Designing a minibinder against a DUF2288 protein

How do you hold on to a surface that is part grease and part charge? This site, on a DUF2288 domain-containing protein from a Porticoccaceae bacterium, mixed aromatic and aliphatic side chains with acids and exposed backbone. Covering nonpolar surface generally pays, but polar groups stripped of water need new partners. All the structures and binding effects here were computed, and none was measured.

The target sequence: MDDLRDHLNLETGKISWRELQKHYAAGNVMAVCKGADLIEIAIAFHEDKRSRVESWLSDKTLFEIDDQLALKLHETDAEHWAVVIPPFVLVQET

The starting binder, 77 residues long: NPPLSFREALAIVARQRRARAIVDFARRASGEALEFLRHRISLIDPETREELRRAVRAQARSEGLDPRRFDDLIDAQ

Computed backbone of the complex, before any changes:
């Protein structure tokens, strides 16, 4: 657990919406609301913790970016924290 | 063939939902909204756009629409 968390932190980077948009258009982006722990959620994806992921989807902590939000993020070229858990890119606005 | 992990199954559903959202939006959109979508898609590399085109065609087919109806949206520059 601690080793995995440290590993994912090292692999987490700041990237712009410009770099994310192809993954978004392909359907591979999942967003994490501000205030939630991006790395905790990435760990749950890595470990296939179905019930944890389903809970976050249900309470909107984890969500899909709709086209209206995508337009806003594109217009501002918004910076995100991003971590890749294939085939997903998990993102959180900085 | 190993069974799908939850993560792999979720990814399939997410891609299906994305293609469904594009078809739904494009069926009802006009003018500037459709041009915004076309512009956004044009920024994707050609290989990823081909994958998206296949997913959109499959979604259109599943809804009883002409599978090629949205090709101009995906292929436009």
């Amino acid at each position: 657990m601690d080793d995995l968390r440290d590993h994912l932190n090292l692999e987490t980077g700041k990237i712009s919406w410009r770099e994310l948009q192809k993954h978004y258009a392909a359907g591979n982006v999942m967003a994490v609301c501000k205030g939630a722990d991006l790395i905790e959620i990435a760990i749950a994806f890595h470990e296939d913790k179905r019930s944890r992921v389903e809970s976050w989807l249900s309470d909107k902590t984890l969500f899909e970016i709709d086209d209206q939000l995508a337009l806003k993020l594109h217009e501002t070229d918004a910076e995100h924290w991003a971590v890749v858990i294939p085939p997903f890119v998990l993102v959180q606005e900085t | 063939n190993p069974p799908l992990s939850f993560r792999e199954a979720l990814a399939i559903v997410a891609r299906q939902r994305r293609a469904r959202a594009i078809v739904d939006f494009a069926r009802r959109a006009s003018g500037e909204a459709l041009e915004f979508l076309r512009h956004r898609i044009s920024l994707i590399d050609p290989e990823t756009r081909e994958e998206l085109r296949r997913a959109v065609r499959a979604q259109a087919r599943s809804e009883g629409l002409d599978p090629r109806r949205f090709d101009d949206l995906i292929d436009a520059q």

In the starting model, the binder's first helix ran from the target's V53 past F45 and F88 to Y24 and D67, while its second helix lay near the target's Q21 and L71. A script chose the substitutions, and each variant was compared with the best design so far, which I will call the template. Substitutions always refer to the binder.

We began with R15E, at a first-helix arginine that only grazed the target's A26, G27 and P87. The predicted hold on the target was looser, and the template stayed. The variant could not be placed with confidence, so no contacts were available to explain the loss.

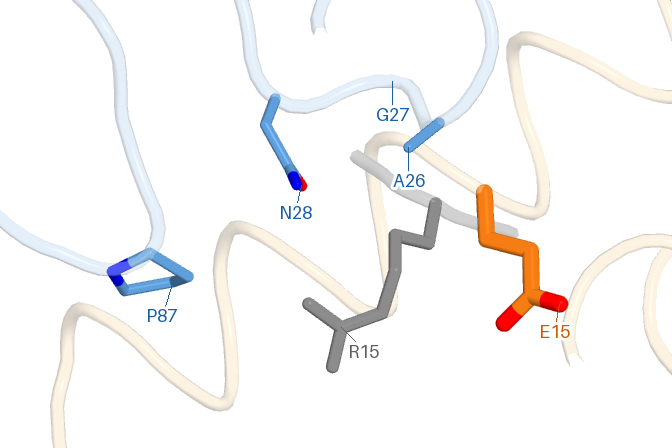
R15E near the target's A26, G27, N28 and P87, with the old side chain gray, the new one orange and target residues blue. Dashes in these pictures mark polar contacts in a single prediction; the description keeps to bonds found in a majority of the models.

Next came F36Y, on the second helix, where phenylalanine rested against the target's L71. Relative to the template, this made a better predicted binder, and it was carried forward. Tyrosine hydrogen-bonded to the target's W17 and Q21 and lay against A70, L71 and H74. It plausibly suited this mixed patch by adding a polar tip to a nonpolar ring, although contacts also shifted along the first helix.

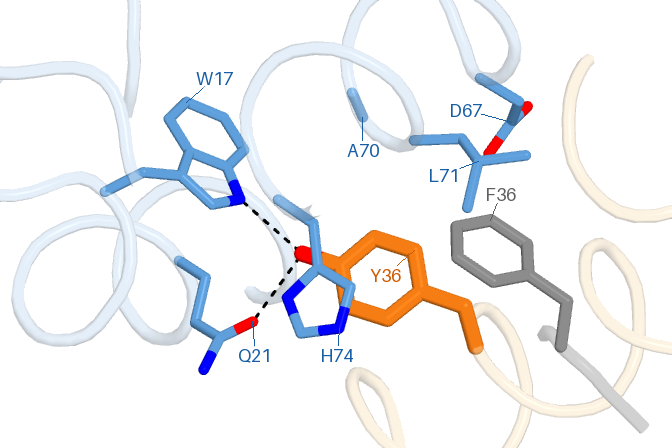
F36Y among the target's W17, Q21, A70, L71 and H74.

A11V enlarged a first-helix alanine that sat on the target's F88. Predicted affinity went down, and the variant was dropped. Valine touched both P87 and F88 of the target, so lost contact was no explanation. Perhaps its branched side chain fitted this spot, or the helix, less comfortably.

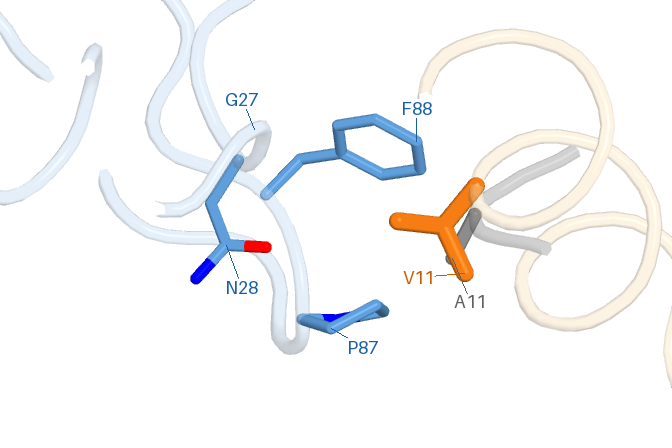
A11V beside the target's P87 and F88.

In F6Y+R40L, the first-helix phenylalanine had leaned on the target's D48, R50, V53 and E54, while the second-helix arginine had covered Y24 and formed a salt bridge with D67. The modelled grip tightened, and this became the template. Tyrosine kept the ring's neighbors and added a hydrogen bond to the target's E54. Leucine gave up the salt bridge and nestled against the target's Q21, Y24 and A25. Either the hydrogen bond or the nonpolar fit could have helped, and this variant could not separate them.

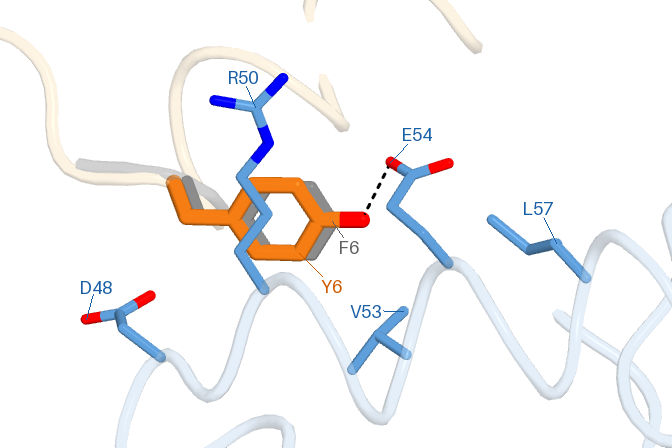
F6Y with the target's D48, R50, V53, E54 and L57.

S5T altered a loop serine that brushed the target's D48. The result was an equivalent binder by prediction, and it was not kept. Threonine was just as peripheral, so its extra methyl group apparently had little to do.

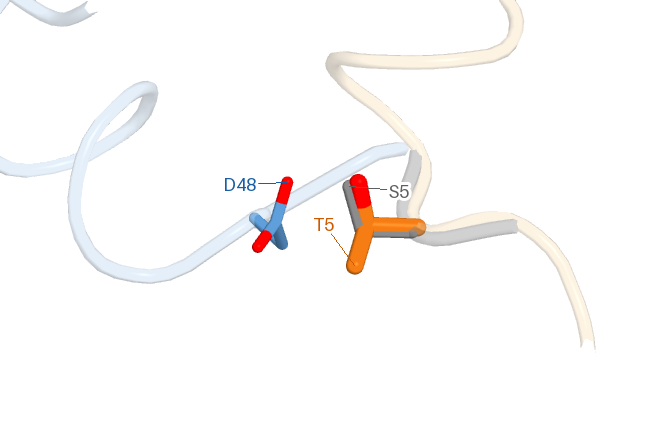
S5T near the target's D48.

Y36Q+L43I+I44M changed the second helix and the loop after it. Tyrosine had bonded to the target's W17 and Q21 and touched L71 and H74, leucine had met Q21 and K22, and isoleucine had met A25 and A26. Computed affinity fell sharply, and the template stood. On the target, glutamine now bonded to H74 alone, the new isoleucine reached only K22, and methionine only A25. The binder's L40 also left the target's Y24 and A25, suggesting that the whole stretch had loosened, with no single substitution clearly responsible.

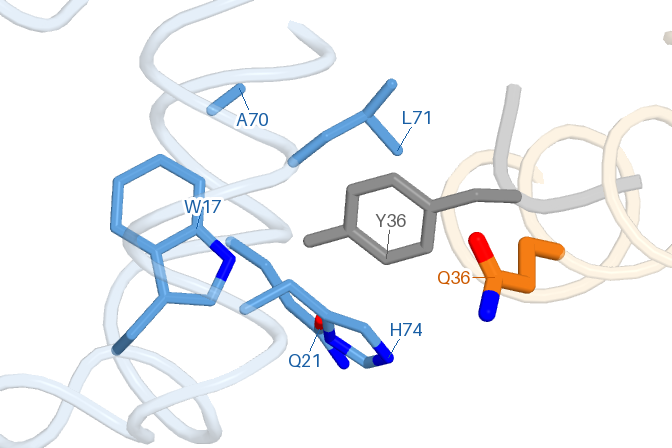
Y36Q among the target's W17, Q21, A70, L71 and H74.

R17E reversed the charge of a first-helix arginine paired with the target's E64. The predicted hold was neither tighter nor looser, so arginine stayed. Glutamate made only glancing contact with that acid. The salt bridge was probably worth little, as is common where water competes for the charges.

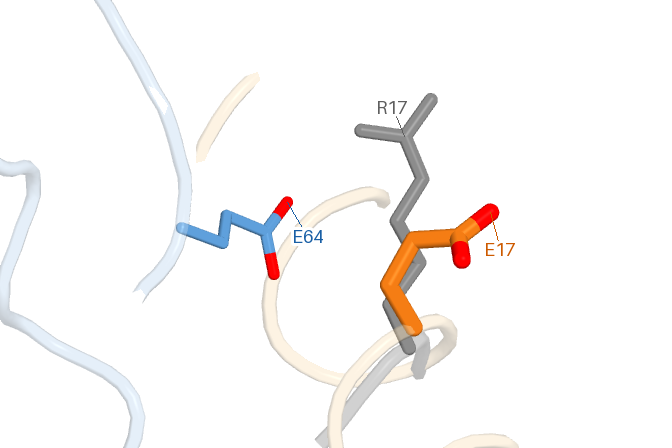
R17E near the target's E64.

I74F lay on the fourth helix, where isoleucine had no lasting contact with the target. It made a better predicted binder and was adopted. Phenylalanine stayed clear of the target too, while the binder's R15 traded a hydrogen bond with the target's N28 for one with the backbone of A26. An effect through the binder's own fold was conceivable, but the contacts did not establish a cause.

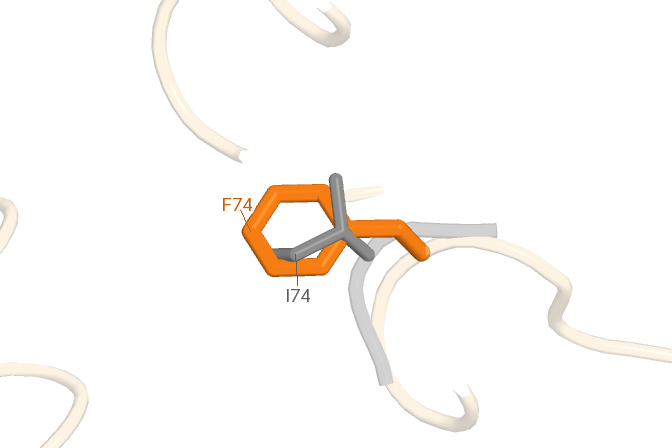
I74F, with no target residue close enough to be drawn.

Then came R7W+R15H+H39K. The binder's R7, on the first helix, had hydrogen-bonded to the backbone of the target's F45, H46 and P86, touched F45 and I85, and formed a salt bridge with D48. The binder's R15 had bonded to the target's A26 backbone, and its H39 had skimmed Q21. Predicted affinity dropped steeply, and the variant was discarded. Tryptophan lay against the target's F45, V53, P87 and F88 and bonded to D48, but the bonds to F45, H46 and P86 were gone. Histidine hardly reached the target's A26, and lysine remained marginal. My leading suspect is position 7, since an indole cannot donate hydrogen bonds in several directions as arginine can, but it was not changed alone.

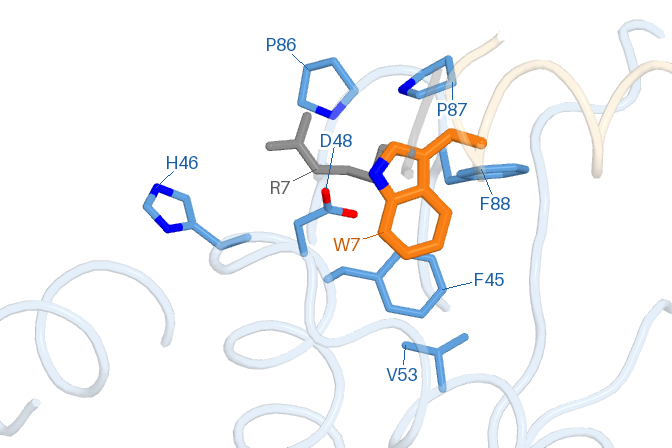
R7W among the target's F45, H46, D48, V53, P86, P87 and F88.

R7E+A11K replaced that same arginine, along with the alanine resting on the target's P87 and F88. The modelled hold became far looser, and the template remained. Neither new residue kept a stable contact, and the binder's Y6 lost the target's E54. Glutamate would be expected to repel the target's D48 and offer backbone carbonyls no donor, while lysine may have been too large for the alanine's place.

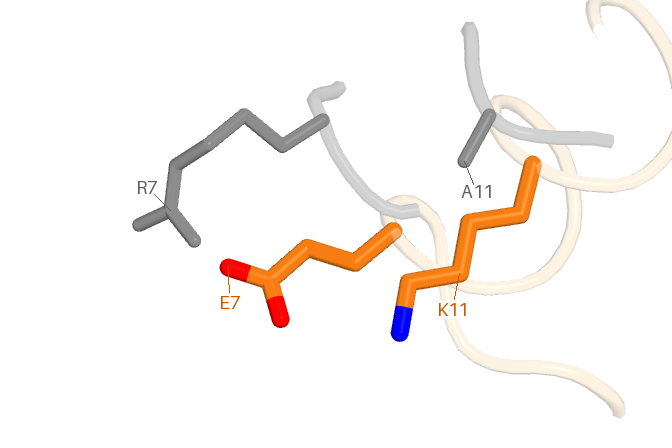
R7E+A11K, with the old binder laid onto the new pose and no target residue close enough to be drawn.

Y6F+Y36V+I44L replaced the tyrosine bonded to the target's E54, the tyrosine bonded to W17 and Q21, and the isoleucine against A25 and A26. This made a much poorer predicted binder, which was set aside. The model gave no reliable placement. Disturbing several contact points together may have been too much, but the blame could not be divided.

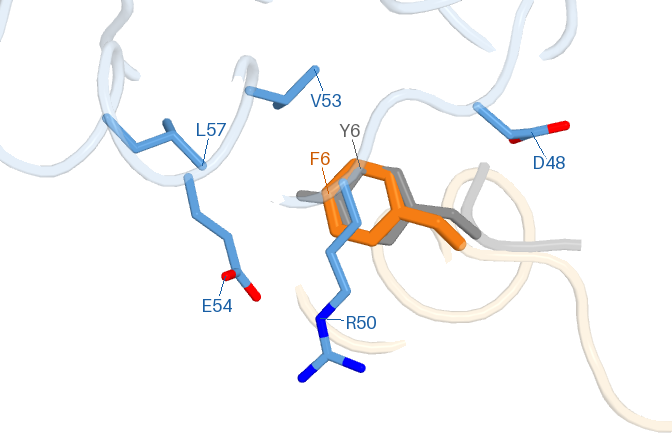
Y6F with the target's D48, R50, V53, E54 and L57.

R28E reversed a first-helix charge that had no regular partner on the target. Predicted affinity stayed flat, and the template was unchanged. Glutamate found no partner either, which probably explained the indifference.

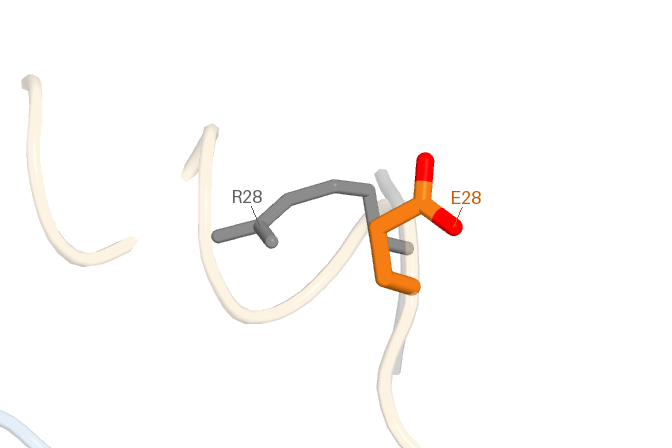
R28E, with no target residue near enough to be shown.

H39Y replaced the second-helix histidine that skimmed the target's Q21. The computed grip was much the same, and histidine was retained. Tyrosine also only skimmed that glutamine, so the larger ring seemed to find nothing useful to cover.

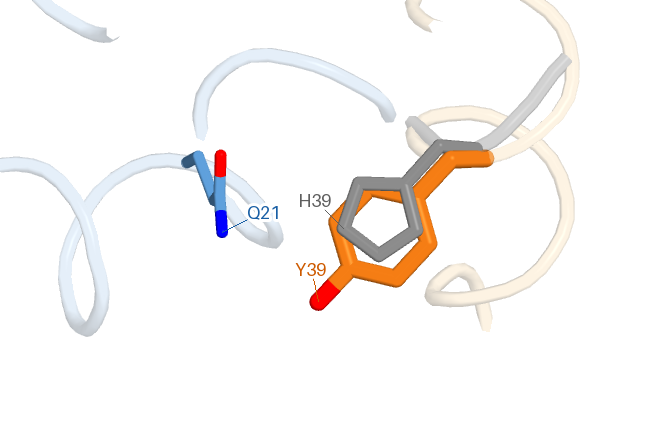
H39Y near the target's Q21.

S5T returned on the current template, its serine still at the fringe of the target's D48. It gave a predicted equal of the template and was not taken up. Threonine remained on the fringe, and a new contact between the binder's R7 and the target's F88 brought no evident benefit.

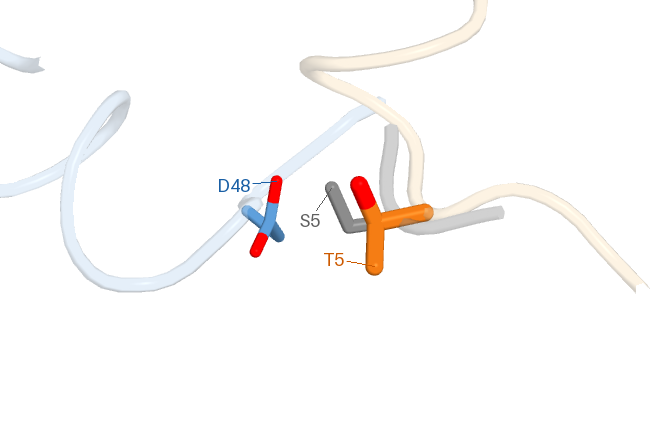
S5T beside the target's D48.

R17F+Y36E+L52M removed the arginine paired with the target's E64, the tyrosine by W17, Q21, L71 and H74, and a third-helix leucine that grazed A25. Predicted affinity plunged, and the variant was rejected. No trustworthy arrangement of the complex emerged. Putting a charge beside the target's nonpolar L71 may have been costly, though the other substitutions could have contributed.

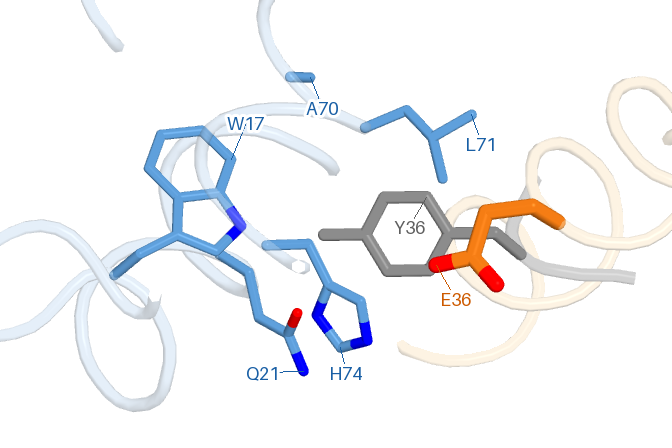
Y36E with the target's W17, Q21, A70, L71 and H74.

Y36L changed only that tyrosine, with its hydrogen bonds to the target's W17 and Q21. The predicted hold was about as tight as before, and tyrosine stayed. Leucine made no persistent contact with the target, so the contacts did not explain the tie. Despite the earlier gain, tyrosine appeared dispensable in this template, which cautions against blaming position 36 alone for the combined losses.

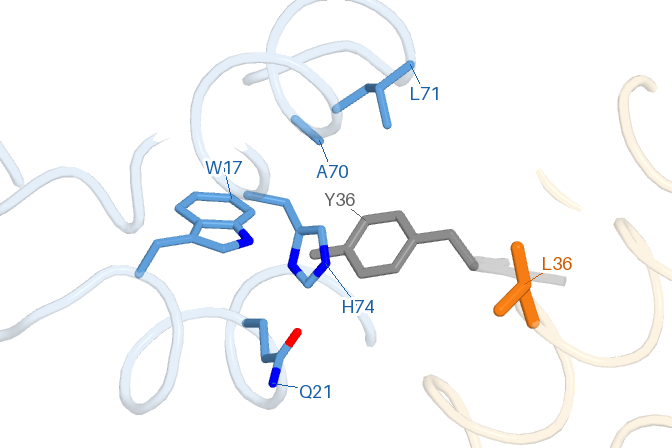
Y36L with the target's W17, Q21, A70, L71 and H74.

Y6F, by itself, removed the hydroxyl that bonded to the target's E54. The variant was computed to bind as well as the template, which stood. Phenylalanine still lay against the target's D48, R50, V53 and E54. The hydroxyl therefore seemed to add little, pointing to R40L as the likelier source of the earlier joint gain.

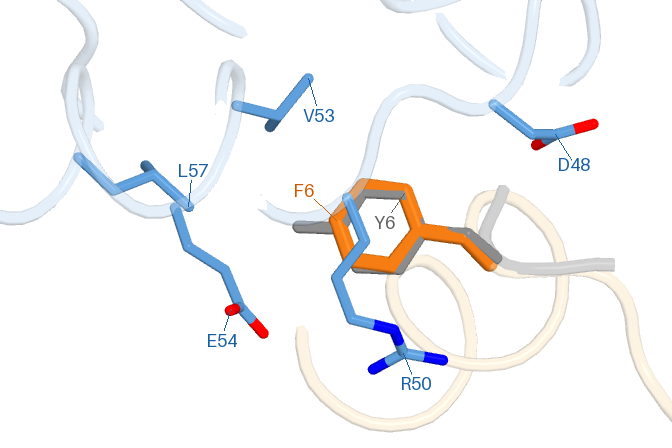
Y6F beside the target's D48, R50, V53, E54 and L57.

S5T+A21G+A55F combined changes at the serine near the target's D48, a first-helix alanine that brushed D67, and a third-helix alanine away from the interface. Predicted affinity rose, and this became the template. The new residues engaged the target no more than the old, although the binder's R7 gained contact with the target's F88, and its R18 with A25. Because S5T alone had been neutral, A21G or A55F may have helped indirectly, but neither was isolated.

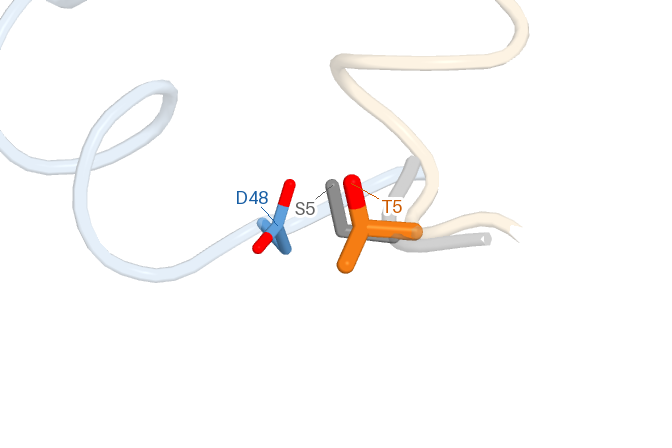
S5T close to the target's D48.

L52I altered the third-helix leucine at the edge of the target's A25. The modelled hold neither tightened nor loosened, and leucine was kept. Isoleucine settled against the target's A26, apparently too small a gain to matter.

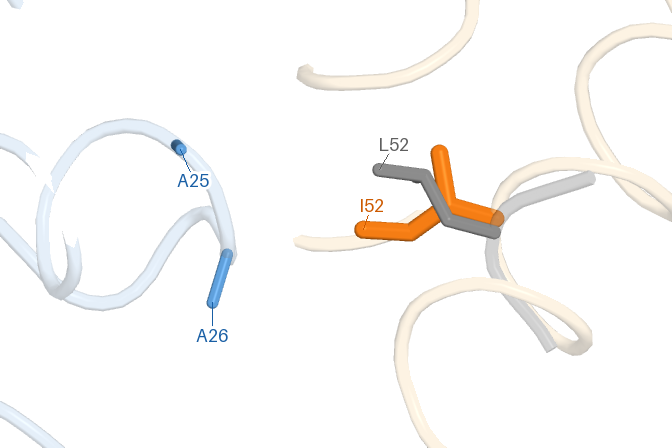
L52I near the target's A25 and A26.

The best design overall thus carried S5T+F6Y+A21G+F36Y+R40L+A55F+I74F. It was predicted to bind far better than the start, with a confidently modelled interface.

Its sequence: NPPLTYREALAIVARQRRARGIVDFARRASGEALEYLRHLISLIDPETREELRRFVRAQARSEGLDPRRFDDLFDAQ

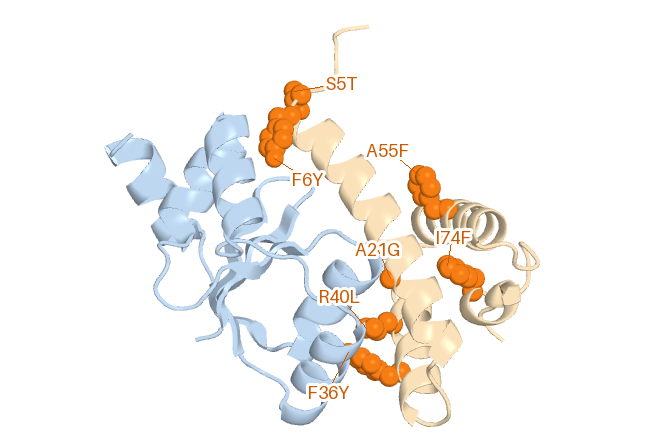
The whole final complex, with the target pale blue, the binder pale orange and side chains that differ from the start as orange spheres.

So what did this target want? On the binder's first helix, the predictions favored an aromatic ring at position 6 against the target's R50, V53 and E54, with the hydroxyl optional. They favored arginine at 7, reaching the target's D48 and the backbone of F45, H46 and P86, and small alanine at 11 against P87 and F88. The binder's L10, on the target's M30, F45 and F88, and its R18, at Y24 and D67, also carried the modelled interface but were never varied.

Along the second helix and following loop, the predictions favored nonpolar side chains at 40, 43 and 44 over the target's Q21, K22, Y24 and A25, with leucine at 40 the probable improvement. At 36 they preferred tyrosine to phenylalanine, though leucine later served as well. Binder positions 5, 17, 28, 39 and 52 tolerated the single substitutions tried, and changes away from the interface, notably phenylalanine at 74, could help.

The predictions argued against glutamate at binder position 15 and added bulk at 11. On the weaker evidence of combined substitutions, they also argued against replacing the arginine at 7, or changing 36 together with other contact points.